The target is a GIY-YIG domain-containing protein from Actinomycetes.

Target sequence: MVDLETPHDTSARLEAYQDVEGLAEWSPWAPFAEALPWAPRLPGVYLFREHDTHRIRYLGMAGERGGGGRPQGLYGGLSVHRTGTGVMSGFAEAALDRALADPAWVEARLGRLRAGHPGRTRDWARDAVLRLAPEVSWTACHERADARHLEVQVDALLRPFGLWNR

Starting minibinder: MKKEEFEKEMKEFLERFAEEALKRNTGFFKNEESMNKMADSQLEQLKENLEALVPEEFKESLEKLFKSFEKKFREKVKEAYKKKNS

Folding the sequences together gives this model.
Amino acid sequence: MVDLETPHDTSARLEAYQDVEGLAEWSPWAPFAEALPWAPRLPGVYLFREHDTHRIRYLGMAGERGGGGRPQGLYGGLSVHRTGTGVMSGFAEAALDRALADPAWVEARLGRLRAGHPGRTRDWARDAVLRLAPEVSWTACHERADARHLEVQVDALLRPFGLWNR
Amino acid sequence: MKKEEFEKEMKEFLERFAEEALKRNTGFFKNEESMNKMADSQLEQLKENLEALVPEEFKESLEKLFKSFEKKFREKVKEAYKKKNS
């Protein structure tokens, strides 16, 4: 179900988006599936938005991994949303809620179940994010602390406007 | 796959990589240090990924193509930085 806003609330949200735009030089919005390979292994902040409404729904921060963790930085943080590894995010959960409201999407998965191939929660969540076809934008930072600071500023501006973050 | 086909496809991929990486990360190029840091990160990541995926028989071709590409990529990054900050 699409969020309904008054004209005043829409204006306030778009103003907040402009304020966020002024905080950093963000990459052009692009489909997440296509953009991920170009994300650097540097600290930074990233945003997901719905491709149809352009509403920003998720704010993420990526830092460097202590102790030599595998995928690091923006590339690593974004990859979690592509593969579904780790803990399901509020973004993935919201995407799945929307997919479950789509009878054709559910029916296809019922077909798989009837054929003996039940999906796991992670697989359904990953598929739901792909169905959402979100767009992504990011900005790289020099250090984790810079990314953390920017994340706080962006969160404060966007918090009133329907983020799916938990 | 023939060597010529590999080289053609790899050159096309590398050109797309340069175009997209610059397009999506120009905000990071605020000074010469950040320009170099981004270029180093992107090239190291790309090299690691390609070496893991490319068959042994094409690795000499890859090494030659990548060395040429690295030089071109750093020139393009420098040009983008100057254009943004001039």

All structures and changes in binding described here are computed, and none has been checked by experiment.

Round 1 makes E20F/N31T, and predicted binding is reduced. In the starting design, binder E20 in helix 1 rests against target W38, while loop residue N31 grazes target H142. The variant cannot be placed reliably, so neither substitution can be singled out, and the start remains the working design.

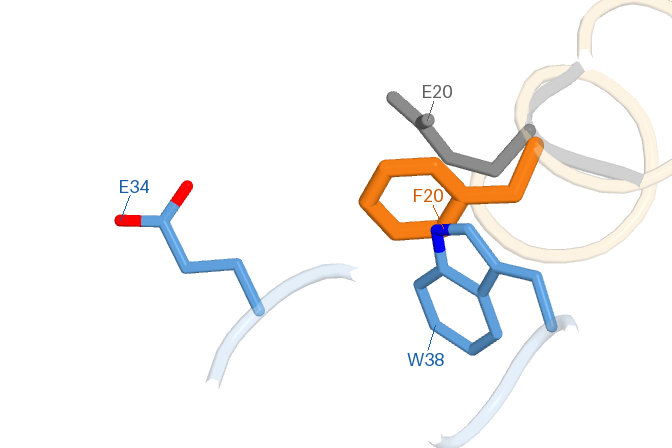
E20F overlaid on the earlier pose near target E34 and W38, with the old side chain gray, the new one orange and target residues blue. Only one of the repeated predictions is pictured each time, with dashes for its possible hydrogen bonds; the text goes by what most predictions agree on, which may be fewer bonds.

With M38F/N49E in round 2, predicted binding is greatly improved. Both sit in helix 2. Binder F38 only brushes target L42, as the methionine did, but E49 turns a marginal contact with target R41 into a salt bridge. Binder F13 also reaches target W38, and Q42 meets target P40, although binder N25, Q42 and Q45 lose hydrogen bonds to the target backbone. The charge pairing may help, but its share is not isolated. Both substitutions are kept.

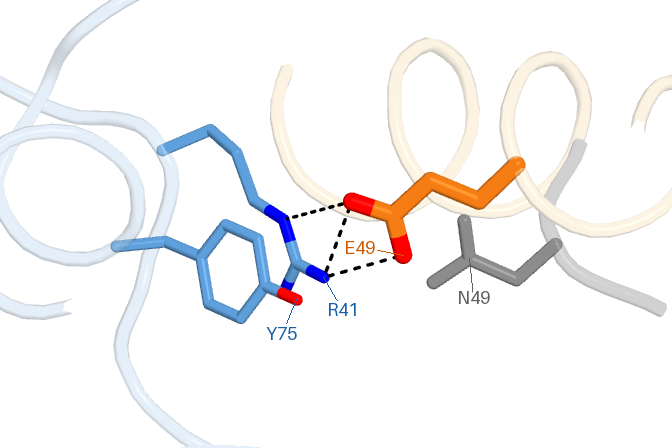
N49E with target R41 and Y75.

Round 3 tries F17I alone and comes out far behind in the prediction. Isoleucine still touches target W38 from helix 1, and binder N25 regains its bond to that residue's backbone, but binder F13 loses contact with the tryptophan. A broad aromatic ring probably fills this site better than a smaller, branched side chain.

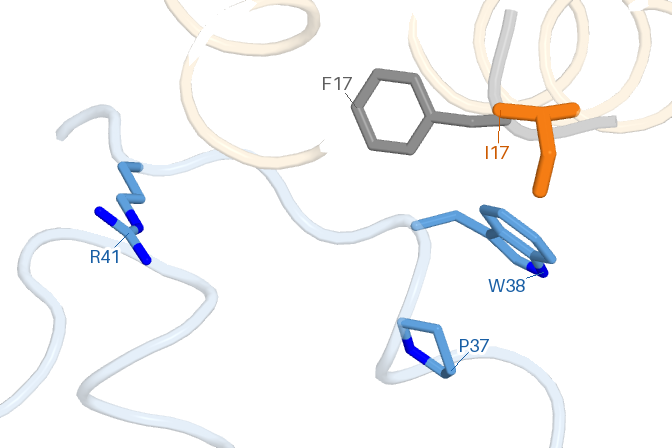
F17I with target P37, W38 and R41.

F17L/R24N, in round 4, reduces predicted binding. Leucine likewise keeps touching target W38 while binder F13 loses it. Binder R24, which lay against target W38 and W138, gives way to an asparagine that only skims them. The result fits a preference for phenylalanine at binder position 17, though either substitution could contribute.

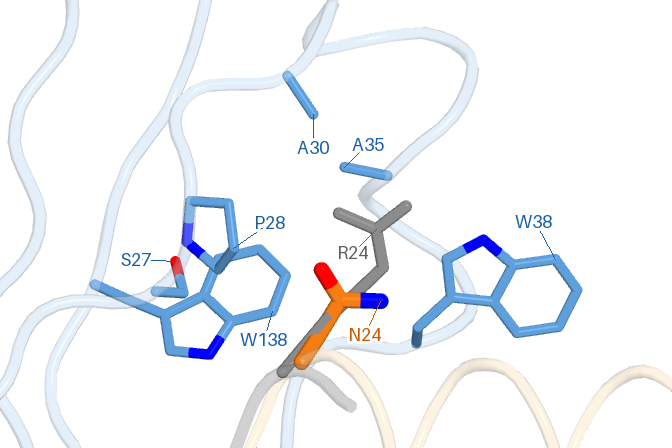
R24N with target S27, P28, A35, W38 and W138.

Predicted binding is essentially unchanged by A52K in round 5. Neither side chain at this helix 2 position makes a lasting contact with the target. Elsewhere, binder Q45 gains a hydrogen bond to the backbone of target A39 and E48 a salt bridge to target R41, with no evident benefit. The working design keeps its alanine.

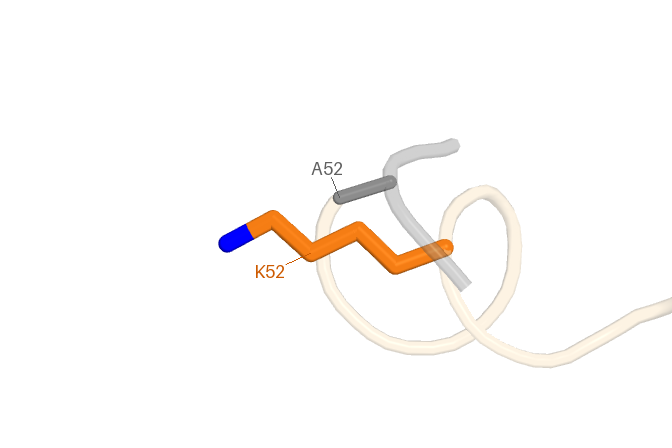
A52K, with no target residue close enough to draw.

Round 6 combines S34R/Q42E/E44A/Q45D in helix 2 and falls far behind in the prediction. Binder S34 and E44 had little or no contact, whereas Q42 touched target P40 and bonded to the backbone of target R41, and Q45 lay along that arginine. No dependable complex emerges. Replacing amides with acids removes hydrogen-bond donors, which is one possible cause.

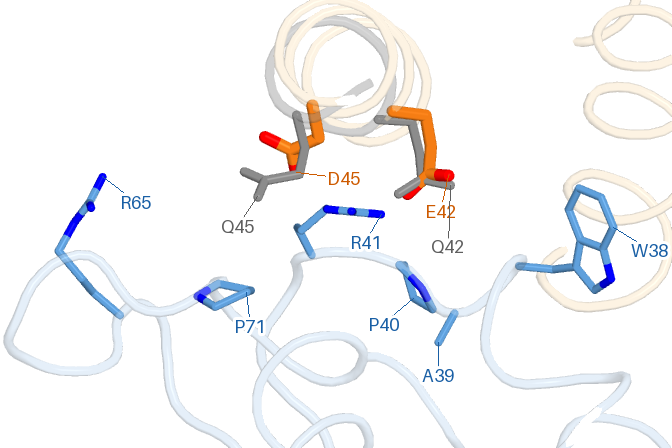
Q45D and Q42E with target W38, A39, P40 and R41.

N25I/S41I sharply reduces predicted binding in round 7. Binder N25, in helix 1, had hydrogen-bonded to target W138 and rested on P40, while binder S41, in helix 2, had bonded to the backbone of target R41 and touched L42. Isoleucine side chains cannot form such bonds, which may be why the model finds no convincing placement.

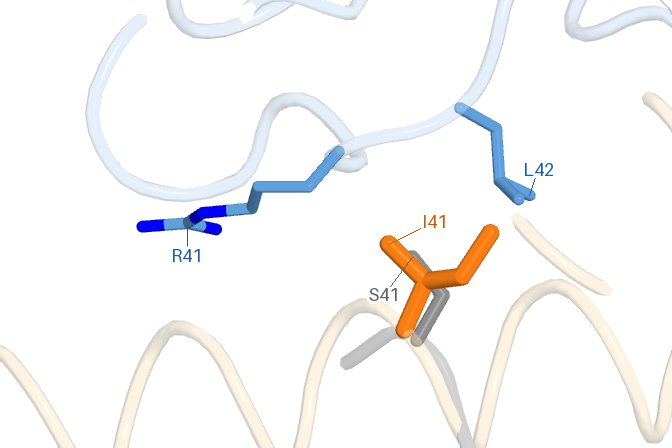
S41I overlaid on the earlier pose near target R41 and L42.

In round 8, F13V/F17Q/E20S/N25S also comes out far behind in the prediction. Binder F13, F17 and E20 all lay against target W38, and N25 engaged target P40 and W138. Smaller or more polar replacements plausibly strip away the cover that helix 1 gives the tryptophan, but the variant's pose is too uncertain to show this.

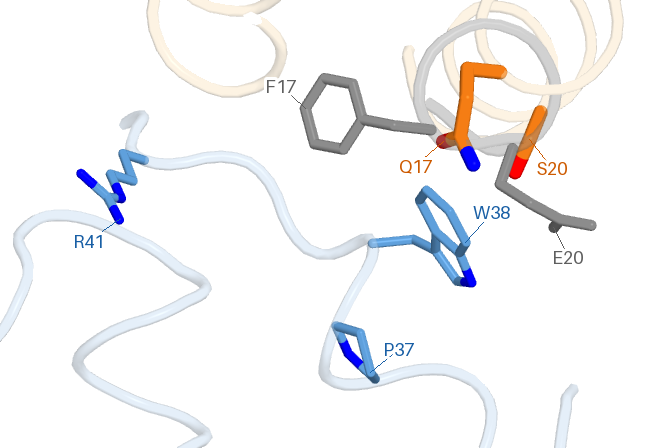
F17Q and E20S with target P37, W38 and R41.

Round 9 brings L14F/A21S/G27Q/Q45N, and predicted binding is improved. In helix 1, binder F14 stays clear of the target, S21 begins to graze target W38, and Q27 supplies a side chain that settles against target E25. In helix 2, the shorter N45 keeps contact with target R41 and adds Q72. Binder N25 recovers its bond to the backbone of target W38, while binder F17 and F38 meet target R41 and L42, respectively. The gain belongs to the set, which is carried forward whole.

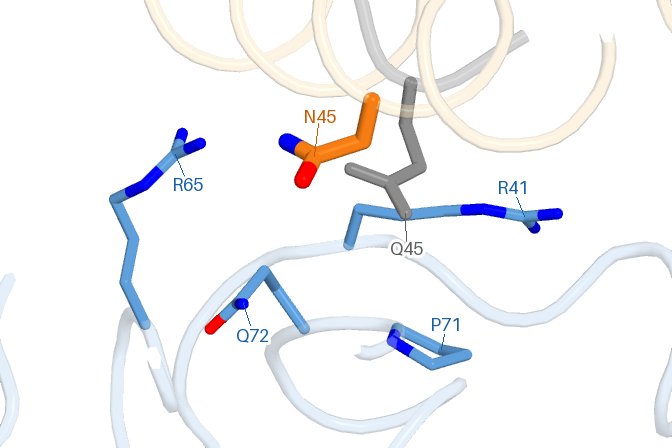
Q45N with target R41, R65, P71 and Q72.

Predicted binding drops steeply with N25G/E49D in round 10, and no trustworthy pose remains. Glycine removes the amide that linked binder position 25 to target W138 and the backbone of W38, and it may also loosen the helix. Aspartate keeps the charge of binder E49 but has less reach toward target R41 and Y75. Their separate effects are unknown.

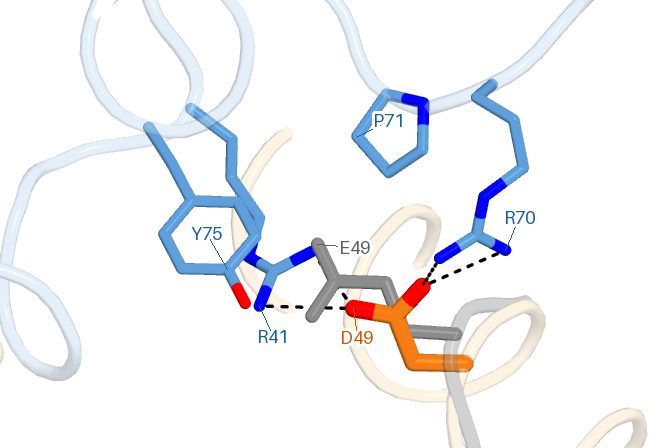
E49D with target R41, R70, P71 and Y75.

R24A, alone in round 11, comes out ahead in the prediction and joins the working design. The binder's arginine had lain across target A35, W38 and W138, whereas alanine touches only W138. The binder shifts: its R16 pairs with target E34, its F17 moves from target R41 to P37, and its S41 bonds to the backbone of target R41. Binder F13 and E33 lose their contacts with target W38 and H142. A very small side chain may let the helices seat more favorably, and the asparagine tried earlier was both larger and accompanied by F17L.

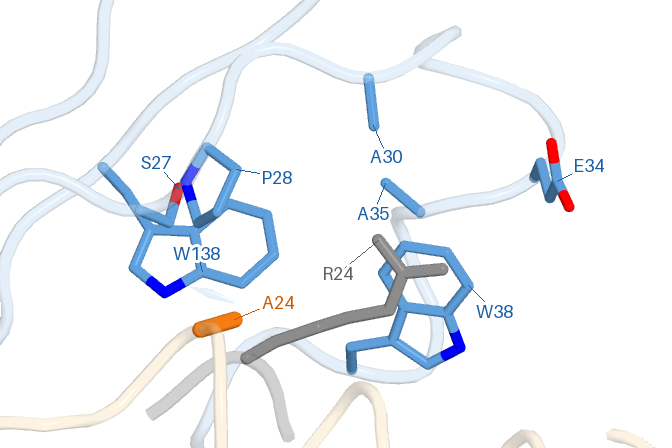
R24A with target S27, P28, A35, W38 and W138.

Round 12 introduces F38V/S41E/Q42I/N45E, greatly reducing predicted binding. Binder F38 had only brushed target P40, but S41 and Q42 bonded to the backbone of target R41 and W38. In the shifted pose, binder N45 also bonded to target R41 and the backbone of P37 and A39. The new side chains lack the donors that backbone carbonyls need, a likely reason the variant has no reliable placement.

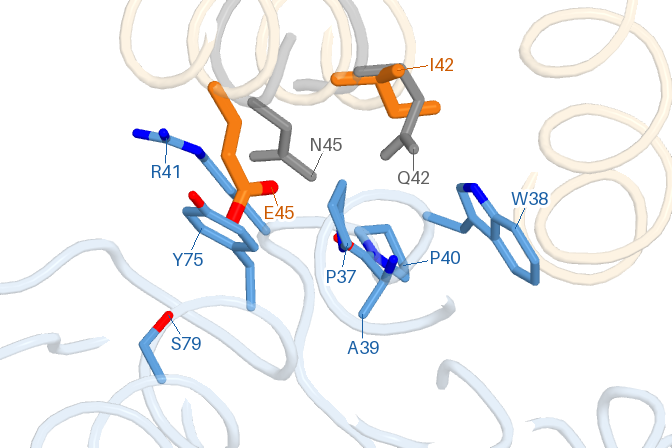
N45E and Q42I overlaid on the earlier pose near target P37, W38, A39, P40, R41 and Y75.

S34V/K37I improves predicted binding in round 13. Neither helix 2 position had a steady contact in the working design, but binder V34 now sits against target H142 and I37 against target L42. Nonpolar side chains appear to suit the ring face and leucine at this edge. Binder Q42 and E48 also gain hydrogen bonds, to the backbone of target P37 and to target Y75. The pair is retained.

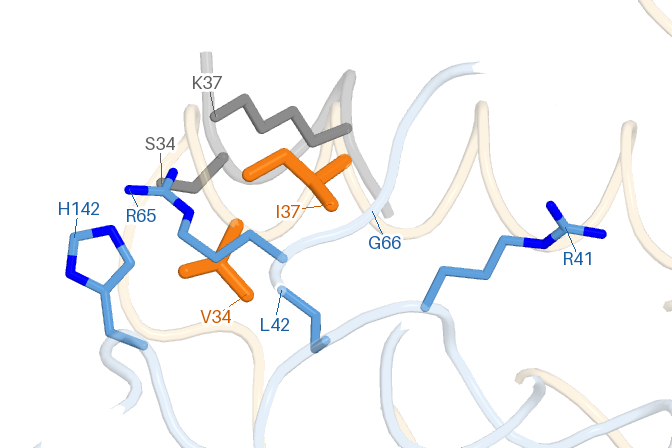
K37I and S34V with target R41, L42 and H142.

Round 14 tests N45Y, which lands far behind in the prediction. Tyrosine lies against target R41 and Y75 but makes none of the asparagine's hydrogen bonds. Binder Q42 also loses its bonds to the target backbone, and binder F17 leaves target P37. The ring seems too bulky for a site where a compact amide fits closely.

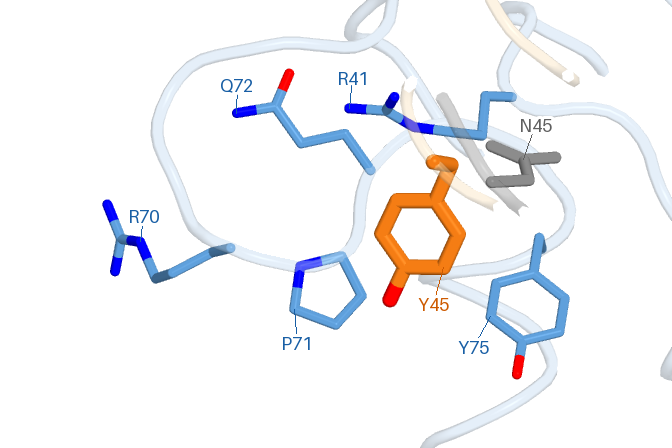
N45Y, with the old binder overlaid on the new pose, near target R41, Q72 and Y75.

With E20Y/S21N/F28L/N45S in round 15, predicted binding is much reduced. Binder Y20 and N21 meet target W38 much as their predecessors did. Binder L28 keeps target T139 and A140 but loses W138, and S45 bonds to target R41 without holding the backbone of P37 and A39. The pose shifts, bringing binder Q27 to target W26 and S27 while binder F17 and Q42 lose target P37. The shortened side chains at binder positions 28 and 45 are plausible causes, though neither is tested alone.

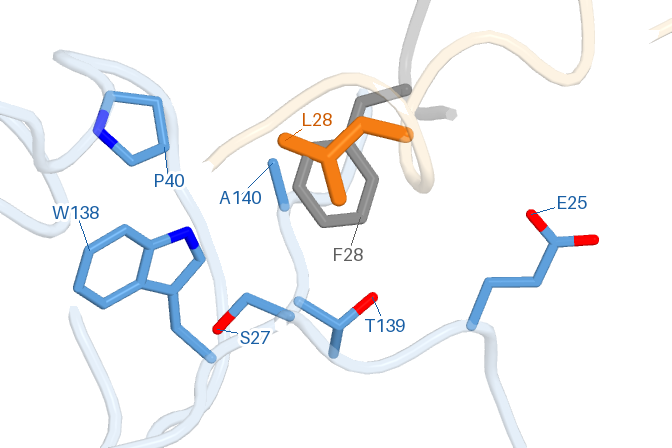
F28L with target P40, W138, T139 and A140.

E49N leaves predicted binding about the same in round 16, and E49 stays. By now the binder's glutamate touches target P37, hydrogen-bonds to Y75 and forms a salt bridge with R82. Asparagine keeps the first two and makes a hydrogen bond to R82 instead. In this pose, polar contact seems sufficient without the charge.

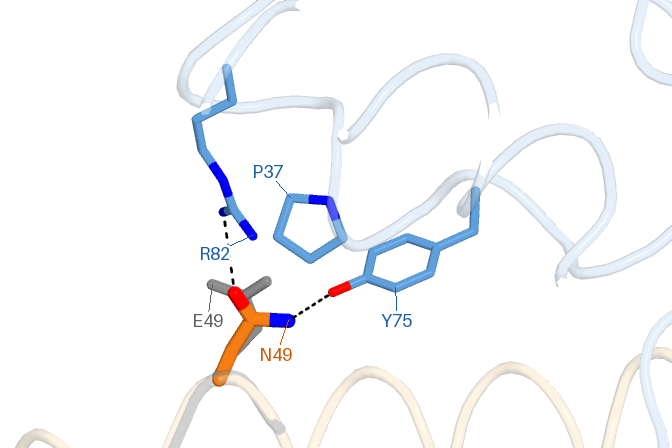
E49N with target P37, Y75 and R82.

Round 17 makes K23N/A24V/N25Q/N45D and comes out far behind in the prediction, without a credible pose. Binder K23 and A24 had only light contacts around target P28, whereas N25 and N45 both bonded to the target backbone. Glutamine lengthens the first amide, aspartate removes the second's donor, and valine adds bulk at binder position 24. Any of these could disturb the fit.

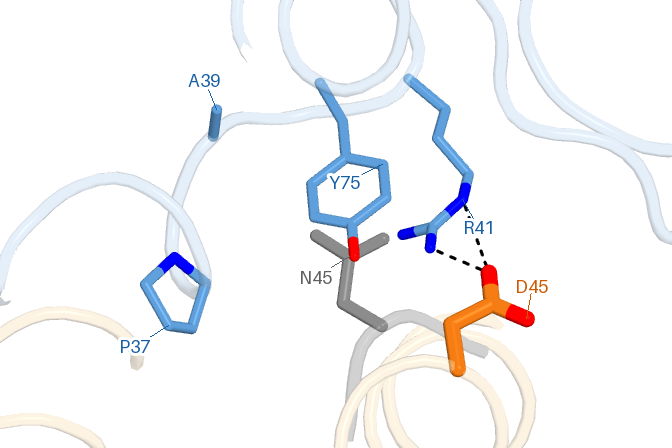
N45D with target P37, A39, R41 and Y75.

The best design is that of round 13, carrying L14F/A21S/R24A/G27Q/S34V/K37I/M38F/Q45N/N49E. Its modelled interface is confident, and its predicted binding is greatly improved over the start.

Final sequence: MKKEEFEKEMKEFFERFAEESLKANTQFFKNEEVMNIFADSQLENLKEELEALVPEEFKESLEKLFKSFEKKFREKVKEAYKKKNS

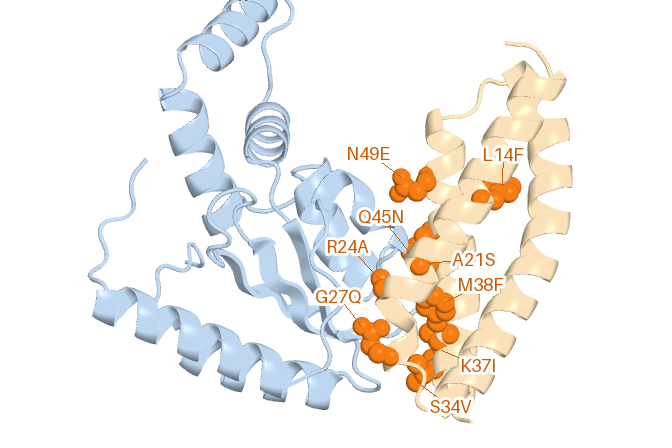
The final complex, with the target pale blue, the binder pale orange and side chains that differ from the start as orange spheres.

The predictions favor a binder that covers target W38 and hydrogen-bonds to the backbone from target P37 to R41. Single substitutions give the clearest guidance: phenylalanine over isoleucine at binder position 17, alanine over arginine at 24, and asparagine over tyrosine at 45.

Grouped substitutions suggest keeping binder N25, S41 and Q42 as hydrogen-bond donors, E20 beside target W38, and F28 against target W138, T139 and A140. They also support nonpolar side chains at binder positions 34 and 37, facing target H142 and L42. Binder E48 pairs with target R41, while binder position 49 accepts glutamate or asparagine toward target Y75 and R82.

The changes to avoid are loss of the ring at binder position 17, replacement of N25, and bulk at 45. Acids at binder positions 41, 42 and 45 also appear only in variants with much weaker predicted binding, despite the positive charge of target R41 nearby.